# Shaping a nanobody to a 4-phosphopantetheinyl transferase

A lone tryptophan, set in a helix, is the largest residue in the site examined here on the 4-phosphopantetheinyl transferase of Glaciihabitans. The binder was a nanobody of 124 residues, numbered sequentially rather than by an antibody scheme. Every structure, gain, loss and tie described here was computed, and none was measured.

Target: MARTLQPADRAEALAALSAHEQGRLDATPRHKQDDFLAGRLLLRRLVTELTGDADVEIVAKCPDCGGPHGQPTVPDSTVWLSLSHGVDAVVAAASLEGRVGVDVERLDQPEALEAIRSLTGEATTQRWTRVEAILKADGRGLRVDPSQVVIEGDTGWVRGEATRYALEERELAPGLRASLAAEF

Starting nanobody: QVQLQESGGGLVQAGDSLRLSCAASGRTIGAFNMGWFRQAPGKEREFVAGIEGISGRTHYADFVKGRFTISRDNVKNTVYLQMNSLKPEDTAVYYCAAGMDWIEGYDPEEYIYWGQGTQVTVSS

Modelled complex:
């Protein structure tokens, strides 16, 4: 079921879209449009809270090819962003201190657990959301094989990289878990 | 890197069914968002069906409603498109694509890895 925004939040999100973002919204089926808008609304609110700038453009430019499949960024800004959509949740993070990544999943279904085991060798929701948060903070996402992520206690990193991430987790609802990876 | 290879296209009559396959290699695709797109002569590539990463939730273009089903087999590392009740308007080259799990998945430019395509021709 697609997310439904309250009318005032929907209006705020719509009013803030860039022309590029409007194009992405227009390509999105009607019943999924509120999911897109919720993500943008959260990111803008976080950026405004951190920087005081209410007039920002969020883009998703791929650093490799320039296409619109990258993670969200604010051009000419030092703010780091991450966004994740779950079944009935959207989670966003922003930081001026370094890279961040978030992931939220409802992973109490056998098929999801099987997929996680095949990718990571371990079939737990906590493991997957932590791995994914780290890969999003890294910025390359699934271009990096999830098996290259090392986790020790509440610290994680991509094998061969110097950067370290502090991990935090939260159960948002039964079976719905979110992980945050933050560079330190 | 992910390599994608479509198969299963062909020439069929209106009302027939076809099952397209997209075999992936290089990486396990169970976390990627996967999509099927099609391109008829003189037209732009358009979204047909998508399946979200770990969640497995499926999405379809409005013209597909009820006729096509996307599915995934993580053991075989393969995505399928079951196409039923085919119409001449479905004639196109069908492409499989993979993208990051953070994409919305409806615009071809969001996808990173593409197959070469398989021709589906539906005669009246």
């Amino acid at each position: 079921m697609a997310r439904t925004l309250q009318p005032a939040d929907r209006a705020e999100a719509l009013a803030a879209l860039s022309a590029h973002e409007q194009g992405r919204l227009d390509a999105t089926p009607r019943h999924k449009q509120d999911d897109f808008l919720a993500g943008r609304l959260l990111l803008r609110r976080l950026v405004t809270e951190l920087t005081g700038d209410a007039d920002v453009e969020i883009v998703a430019k791929c650093p490799d090819c320039g296409g619109p499949h990258g993670q969200p960024t604010v051009p000419d800004s030092t703010v780091w962003l991450s966004l994740s959509h779950g079944v009935d949740a959207v989670v966003a993070a922003a930081s001026l201190e370094g890279r961040v990544g978030v992931d939220v999943e409802r992973l109490d279904q056998p098929e999801a657990l099987e997929a996680i085991r095949s990718l990571t060798g371990e079939a737990t929701t906590q493991r997957w959301t932590r791995v994914e948060a780290i890969l999003k903070a890294d910025g390359r996402g699934l271009r990096v094989d999830p098996s290259q992520v090392v986790i020790e206690g509440d610290t994680g990193w991509v094998r061969g990289e110097a950067t370290r991430y502090a991990l935090e987790e939260r159960e948002l609802a039964p079976g719905l878990r979110a992980s945050l990876a933050a560079e330190f | 890197q992910v390599q994608l290879q479509e198969s299963g296209g062909g020439l069929v009559q209106a009302g027939d069914s076809l099952r397209l396959s997209c075999a992936a290699s290089g990486r396990t695709i169970g976390a990627f968002n996967m999509g099927w797109f099609r391109q008829a002569p003189g037209k732009e590539r358009e979204f047909v069906a998508g399946i979200e990463g770990i969640s497995g939730r499926t999405h379809y273009a409005d013209f597909v409603k009820g006729r096509f089903t996307i599915s995934r087999d993580n053991v075989k590392n393969t995505v399928y498109l079951q196409m039923n009740s085919l119409k001449p308007e479905d004639t196109a080259v069908y492409y499989c694509a993979a993208g990051m799990d953070w994409i919305e998945g409806y615009d071809p430019e969001e996808y990173i890895y593409w197959g070469q395509g398989t021709q589906v021709t539906v005669s009246s």

Each candidate was made from the parent, the best design up to that point, and compared with it.

## S55Y

Binder Ser55, in CDR2, only grazed target Gln109. The S55Y mutant was classified as affinity-enhancing by prediction and became the parent. Tyrosine lay against target Glu105, Gln109, Ala112, Thr125 and Trp128, while binder Arg57 gained a salt bridge to Glu105. The ring probably filled space that serine had left empty.

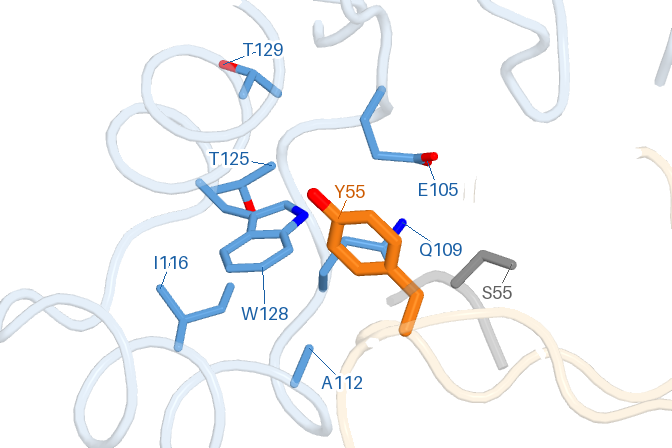
S55Y near target Glu105, Gln109, Ala112 and Trp128, with the old side chain gray, the new one orange and target residues blue. In every panel, a dashed line is a polar contact in that particular model; the text follows the consensus of the predictions, so the two can differ.

## W102N

Binder Trp102, in CDR3, rested against target Gly70, Gln71, Lys136 and Gly141. As long as it carried W102N, the binder was predicted to fall far short of the parent. Asparagine kept only a glancing contact with Lys136. Glycines leave backbone exposed for a flat ring to cover, and the small amide probably could not replace that surface.

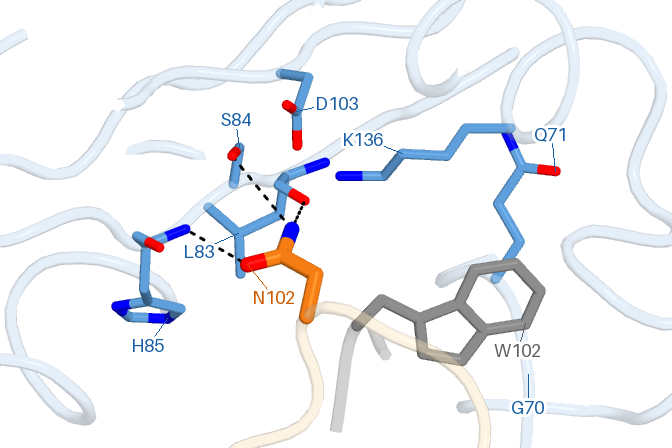
W102N with target Gly70, Gln71, His85 and Lys136.

## Y106F

Binder Tyr106, in CDR3, lay on target Thr28 and Pro29. With Y106F in place, the binder matched the parent in the prediction, and tyrosine stayed. Phenylalanine kept both contacts and also reached target Lys32, suggesting that the hydroxyl contributed little.

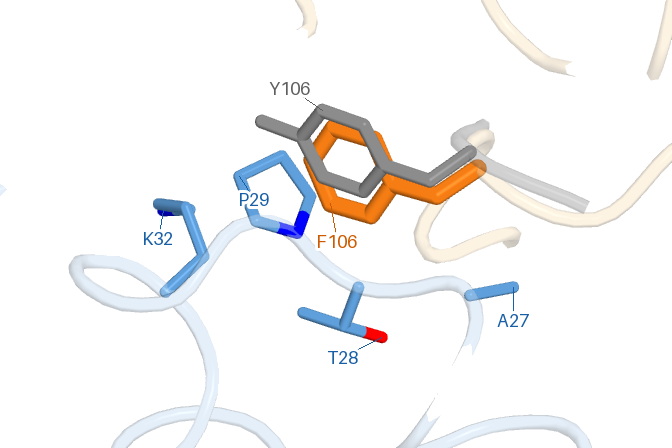
Y106F with target Thr28, Pro29 and Lys32.

## F32H

Binder Phe32, in CDR1, leaned on target Leu142. In the F32H variant, binding was computed to be about as strong as in the parent, which was retained. Histidine met the same leucine, so a smaller, more polar ring apparently sufficed.

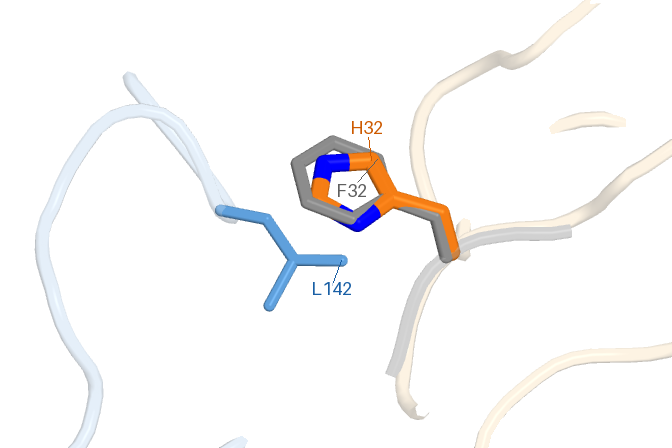
F32H beside target Leu142.

## Y55W, Y106K and Y111S

Binder Tyr55 occupied the patch between target Glu105 and Trp128, Tyr106 covered target Thr28 and Pro29, and Tyr111 of CDR3 brushed target His69. The triple mutant was classified as strongly affinity-reducing by prediction and was discarded.

The nanobody shifted on the target. Trp55 hydrogen-bonded to Glu105 but lost Trp128, Lys106 made no lasting contact, and Ser111 still only brushed His69. Losing the ring at 106 plausibly hurt, although the mutations' effects could not be separated.

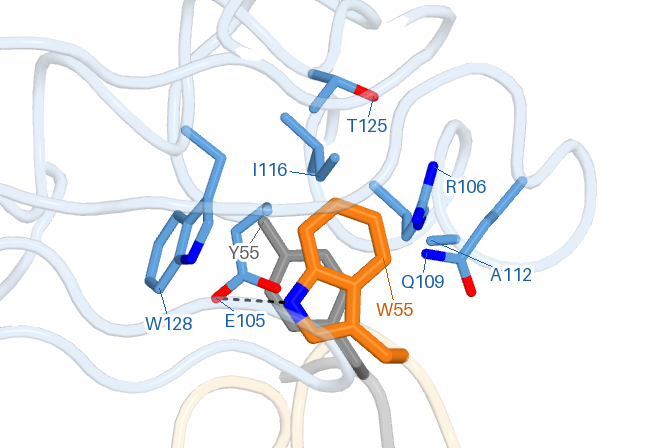
Y55W with target Glu105, Gln109, Ala112 and Trp128.

## H59T

Binder His59, in CDR2, had no steady hold on the target in this parent. Provided H59T was included, the binder was expected to outbind the parent, and the candidate replaced it.

Threonine settled against target Lys32. Binder Phe47 reached target Pro29, and binder Glu104 formed a salt bridge with target Arg40. A compact side chain may have let this edge sit closer, but Y106F had gained similar contacts without benefit, so they were an incomplete explanation.

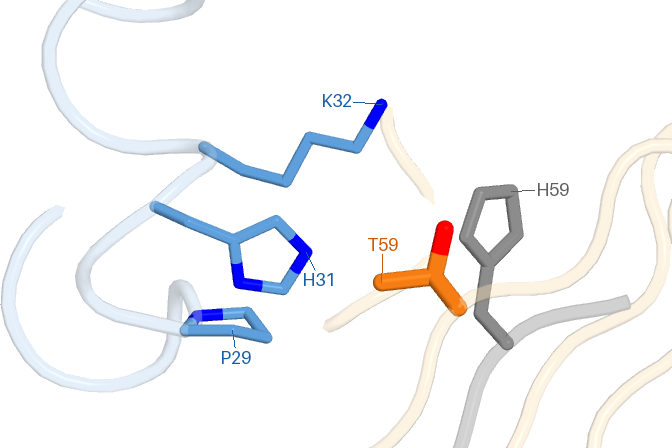
H59T with target Pro29, His31 and Lys32.

## T28N, G30A and I112E

In the binder's CDR1, Thr28 skimmed target Leu119 and Gly30 had no stable contact; in CDR3, Ile112 lay against target His69. With all three mutations in place, the binder outperformed the parent in the prediction, and the set was carried forward.

Asn28 hydrogen-bonded to the side chain and backbone of target Ser118 and rested on Leu119. Ala30 met target Ala115, and Glu112 kept His69 while adding a salt bridge to target Arg143. These gains apparently outweighed a few lost nonpolar contacts, though no single mutation could be credited.

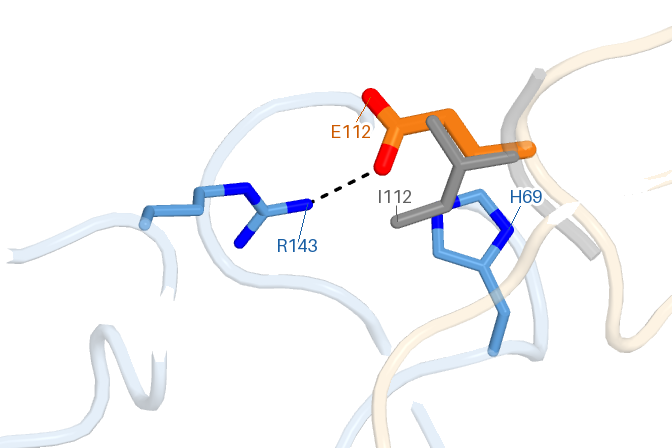
I112E with target His69 and Arg143.

## N28T, Y55T and R57Y

Binder Asn28 held target Ser118, and Tyr55 now hydrogen-bonded to target Asp103 besides covering Trp128. Binder Arg57, in CDR2, paired with target Glu105 and bonded to the backbone of His85. In the combined variant, predicted binding was weaker than in the parent, so it was dropped.

Thr28 lost Ser118, Thr55 lay only on target Leu107, and Tyr57 touched target Val87 and bonded to the backbone of Arg106. The new contacts probably failed to repay the lost hydrogen bonds, ring packing and charge pair.

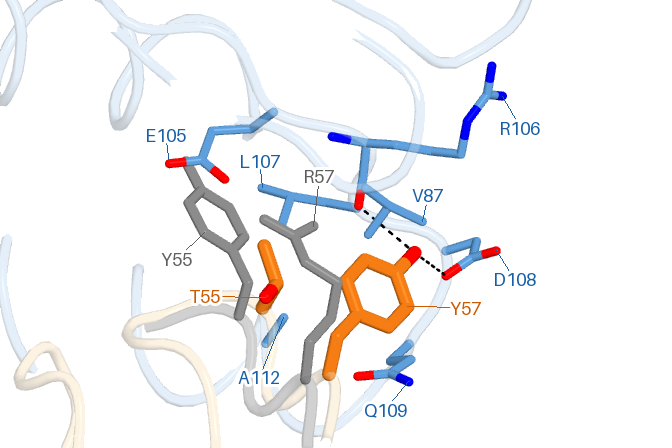
Y55T and R57Y with target Val87, Glu105, Arg106 and Leu107.

## Y106G

Binder Tyr106 now spanned target Thr28, Pro29 and Lys32. The Y106G mutant was classified as strongly affinity-reducing by prediction and was set aside. Glycine scarcely reached target Ala27 and Thr28, and binder Trp102 lost its hold on target His69 and Gly70. Removing the ring probably both stripped away contact surface and loosened CDR3.

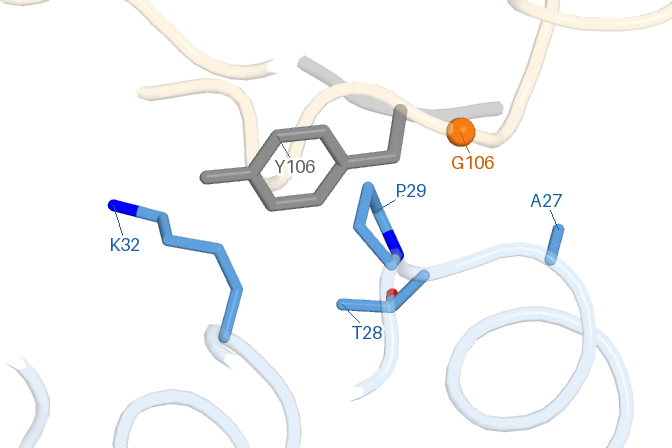
Y106G with target Ala27, Thr28, Pro29 and Lys32.

## R27K, M100T and E104R

Binder Arg27, in CDR1, hydrogen-bonded to the backbone of target Leu142. In CDR3, Met100 lay on target Arg143, and Glu104 touched target Phe36 and paired with Arg40. As long as these mutations were present, the binder was expected to trail the parent badly, and none was kept.

Lys27 only grazed Arg143, Thr100 moved onto Leu142, and Arg104 found no stable partner. Placing a positive charge near target Arg24 and Arg40 was a likely cause, though it was not tested alone.

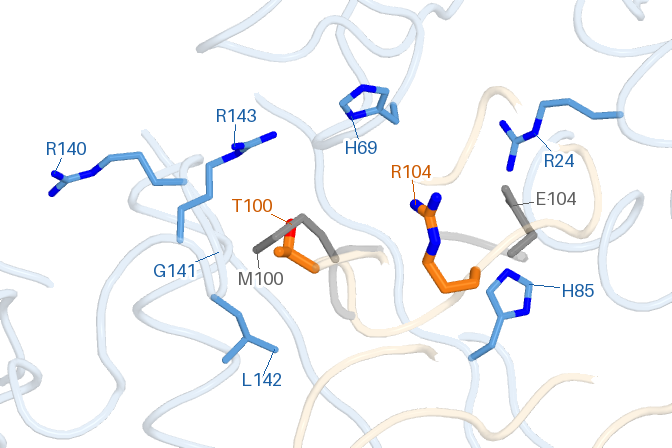
E104R and M100T with target Arg24, His85, Leu142 and Arg143.

## R27Y

This candidate changed only binder Arg27, the partner of the target's Leu142 backbone. With R27Y in place, the binder was predicted to equal the parent, and arginine remained. Tyrosine lay against target Arg143, which also gained a hydrogen bond from binder Tyr113. The new contacts seemed to offset the lost bond.

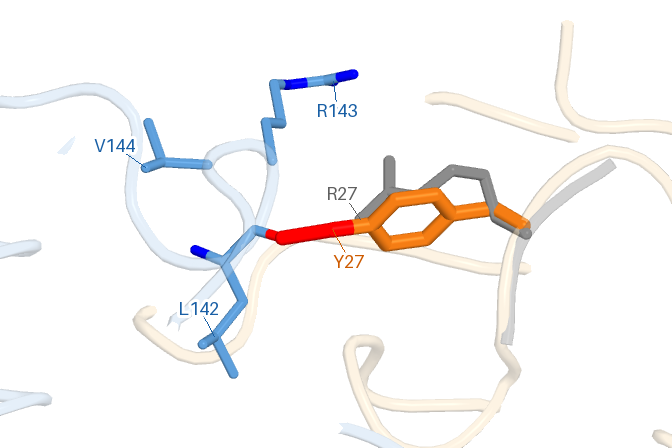
R27Y with target Leu142, Arg143 and Val144.

## E104T

Binder Glu104 reached target Phe36 and formed a salt bridge with Arg40. In the E104T variant, modelled binding was weaker than in the parent, which stood. Threonine made only faint contact with target Arg24 and His85. Short and neutral, it presumably could neither reach Arg40 nor complement its charge, a reading consistent with the E104R candidate.

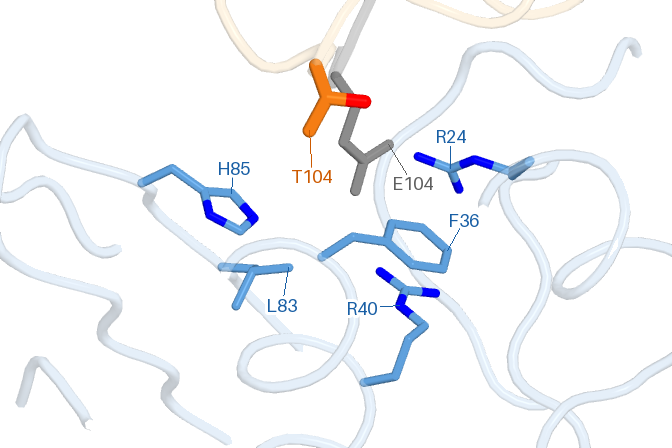
E104T with target Arg24, Phe36, Arg40 and His85.

## Y106V

The ring of binder Tyr106 covered target Thr28, Pro29 and Lys32. The Y106V mutant was classified as affinity-reducing by prediction and was not adopted. Valine touched target Ala27 and Thr28 but missed Pro29 and Lys32. With phenylalanine neutral, valine unfavorable and glycine much more so, the position appeared to need a broad aromatic face, which often stacks well on proline.

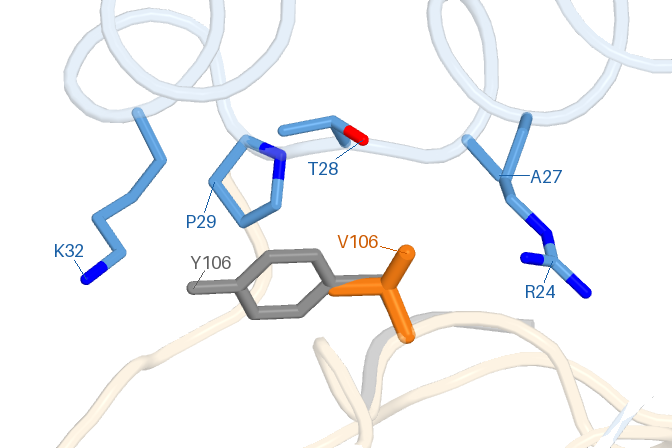
Y106V with target Ala27, Thr28, Pro29 and Lys32.

## R27K, E109V and Y111F

Binder Arg27 bonded to the backbone of target Leu142, while Tyr111 had no steady contact. Binder Glu109, in CDR3, hydrogen-bonded to target His20, paired with Arg24 and touched Pro68. So long as it bore these mutations, the binder was predicted to underperform the parent, and they were left behind.

Lys27 lost the backbone bond, Phe111 remained unengaged, and Val109 kept only Pro68. Losing the acid beside Arg24 may have mattered, but binder Asn28 and Tyr55 also lost hydrogen bonds.

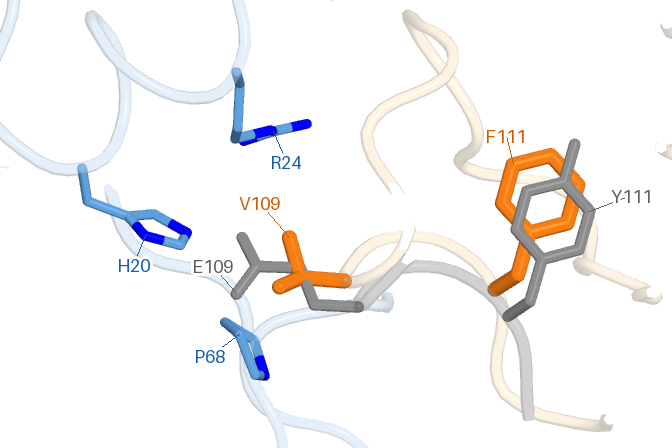
E109V and Y111F with target His20, Arg24 and Pro68.

## N33E, Y55G and Y106F

Binder Asn33, in CDR1, had no lasting contact. Tyr55 engaged target Asp103, Glu105, Ala112 and Trp128, and Tyr106 lay over target Pro29 and its neighbors. With these three mutations in place, the binder fell below the parent in the prediction and was rejected.

Glu33 found no partner, and Phe106 preserved the tyrosine's contacts. Gly55 hardly reached the target, and binder Arg57 lost its salt bridge to Glu105. Because Y106F had been neutral in an earlier parent, Y55G was the likeliest cause, although N33E could not be excluded.

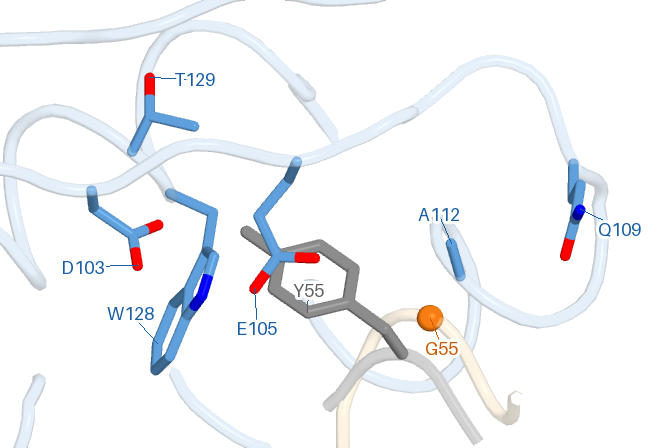
Y55G with target Asp103, Glu105, Ala112 and Trp128.

## E109D

Binder Glu109 contacted target His20, Arg24 and Pro68. In the E109D variant, computed binding was about as strong as in the parent, and glutamate was retained. Aspartate lost His20 but kept Pro68 and the Arg24 salt bridge, suggesting that charge mattered more than length here.

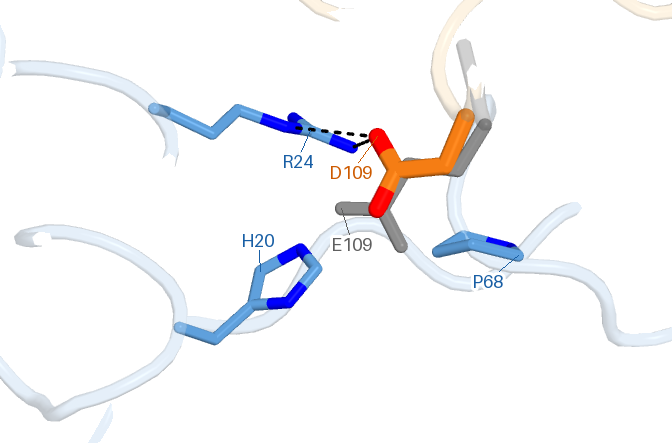
E109D with target His20, Arg24 and Pro68.

## E110D

Binder Glu110, in CDR3, both lay along target Arg24 and formed a salt bridge with it. The E110D mutant was classified as affinity-reducing by prediction and was passed over. Aspartate kept the salt bridge but no longer packed against the arginine, and binder Asp107 lost its packing there too. Glutamate's extra methylene probably supplied a fit that charge alone could not.

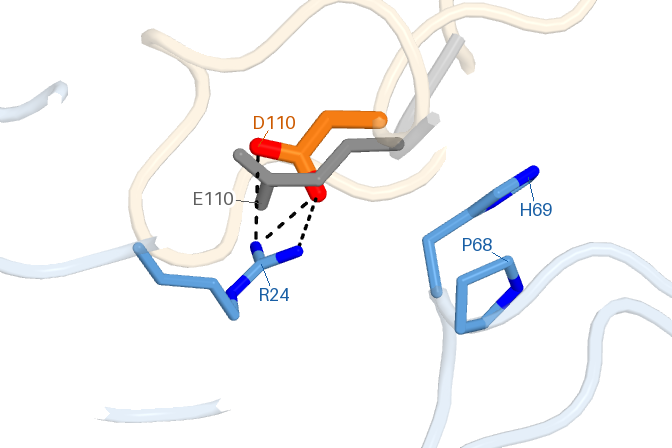
E110D with target Arg24, Pro68 and His69.

## The resulting design

The best design carried T28N, G30A, S55Y, H59T and I112E. It was predicted to bind far better than the starting nanobody, with a confidently modelled interface.

Final nanobody: QVQLQESGGGLVQAGDSLRLSCAASGRNIAAFNMGWFRQAPGKEREFVAGIEGIYGRTTYADFVKGRFTISRDNVKNTVYLQMNSLKPEDTAVYYCAAGMDWIEGYDPEEYEYWGQGTQVTVSS

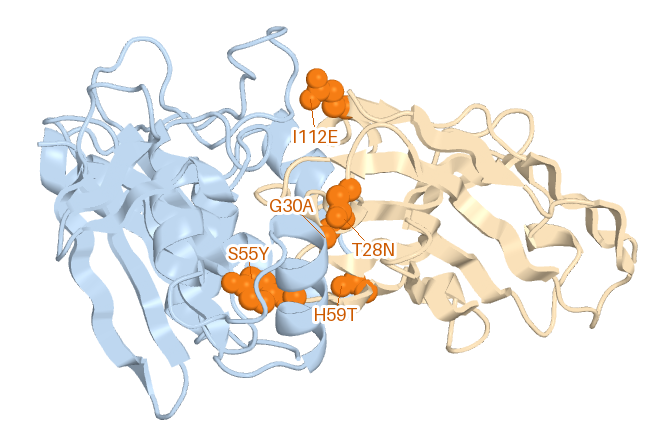
The final complex, with the target pale blue, the binder pale orange and side chains that differ from the start as orange spheres.

## What the predictions favor

The predictions favor aromatic side chains at three binder positions: tyrosine at 55 between target Asp103 and Trp128, tryptophan at 102 over target Gly70 and Gln71, and tyrosine or phenylalanine at 106 on target Pro29. They also favor acids facing the target's arginines, with glutamate at 104 for Arg40, either acid at 109 for Arg24, and the longer glutamate at 110 for that same residue.

Around this core, they favor threonine at binder position 59 and the combination of Asn28, Ala30 and Glu112, whose separate contributions remain unknown. Binder Arg57 complements target Glu105 but was never changed alone. Positions 27 and 32 tolerated tyrosine and histidine, respectively. The changes to avoid, on these predictions, are replacing the three rings with small side chains, removing or reversing the charge at 104, and shortening the acid at 110.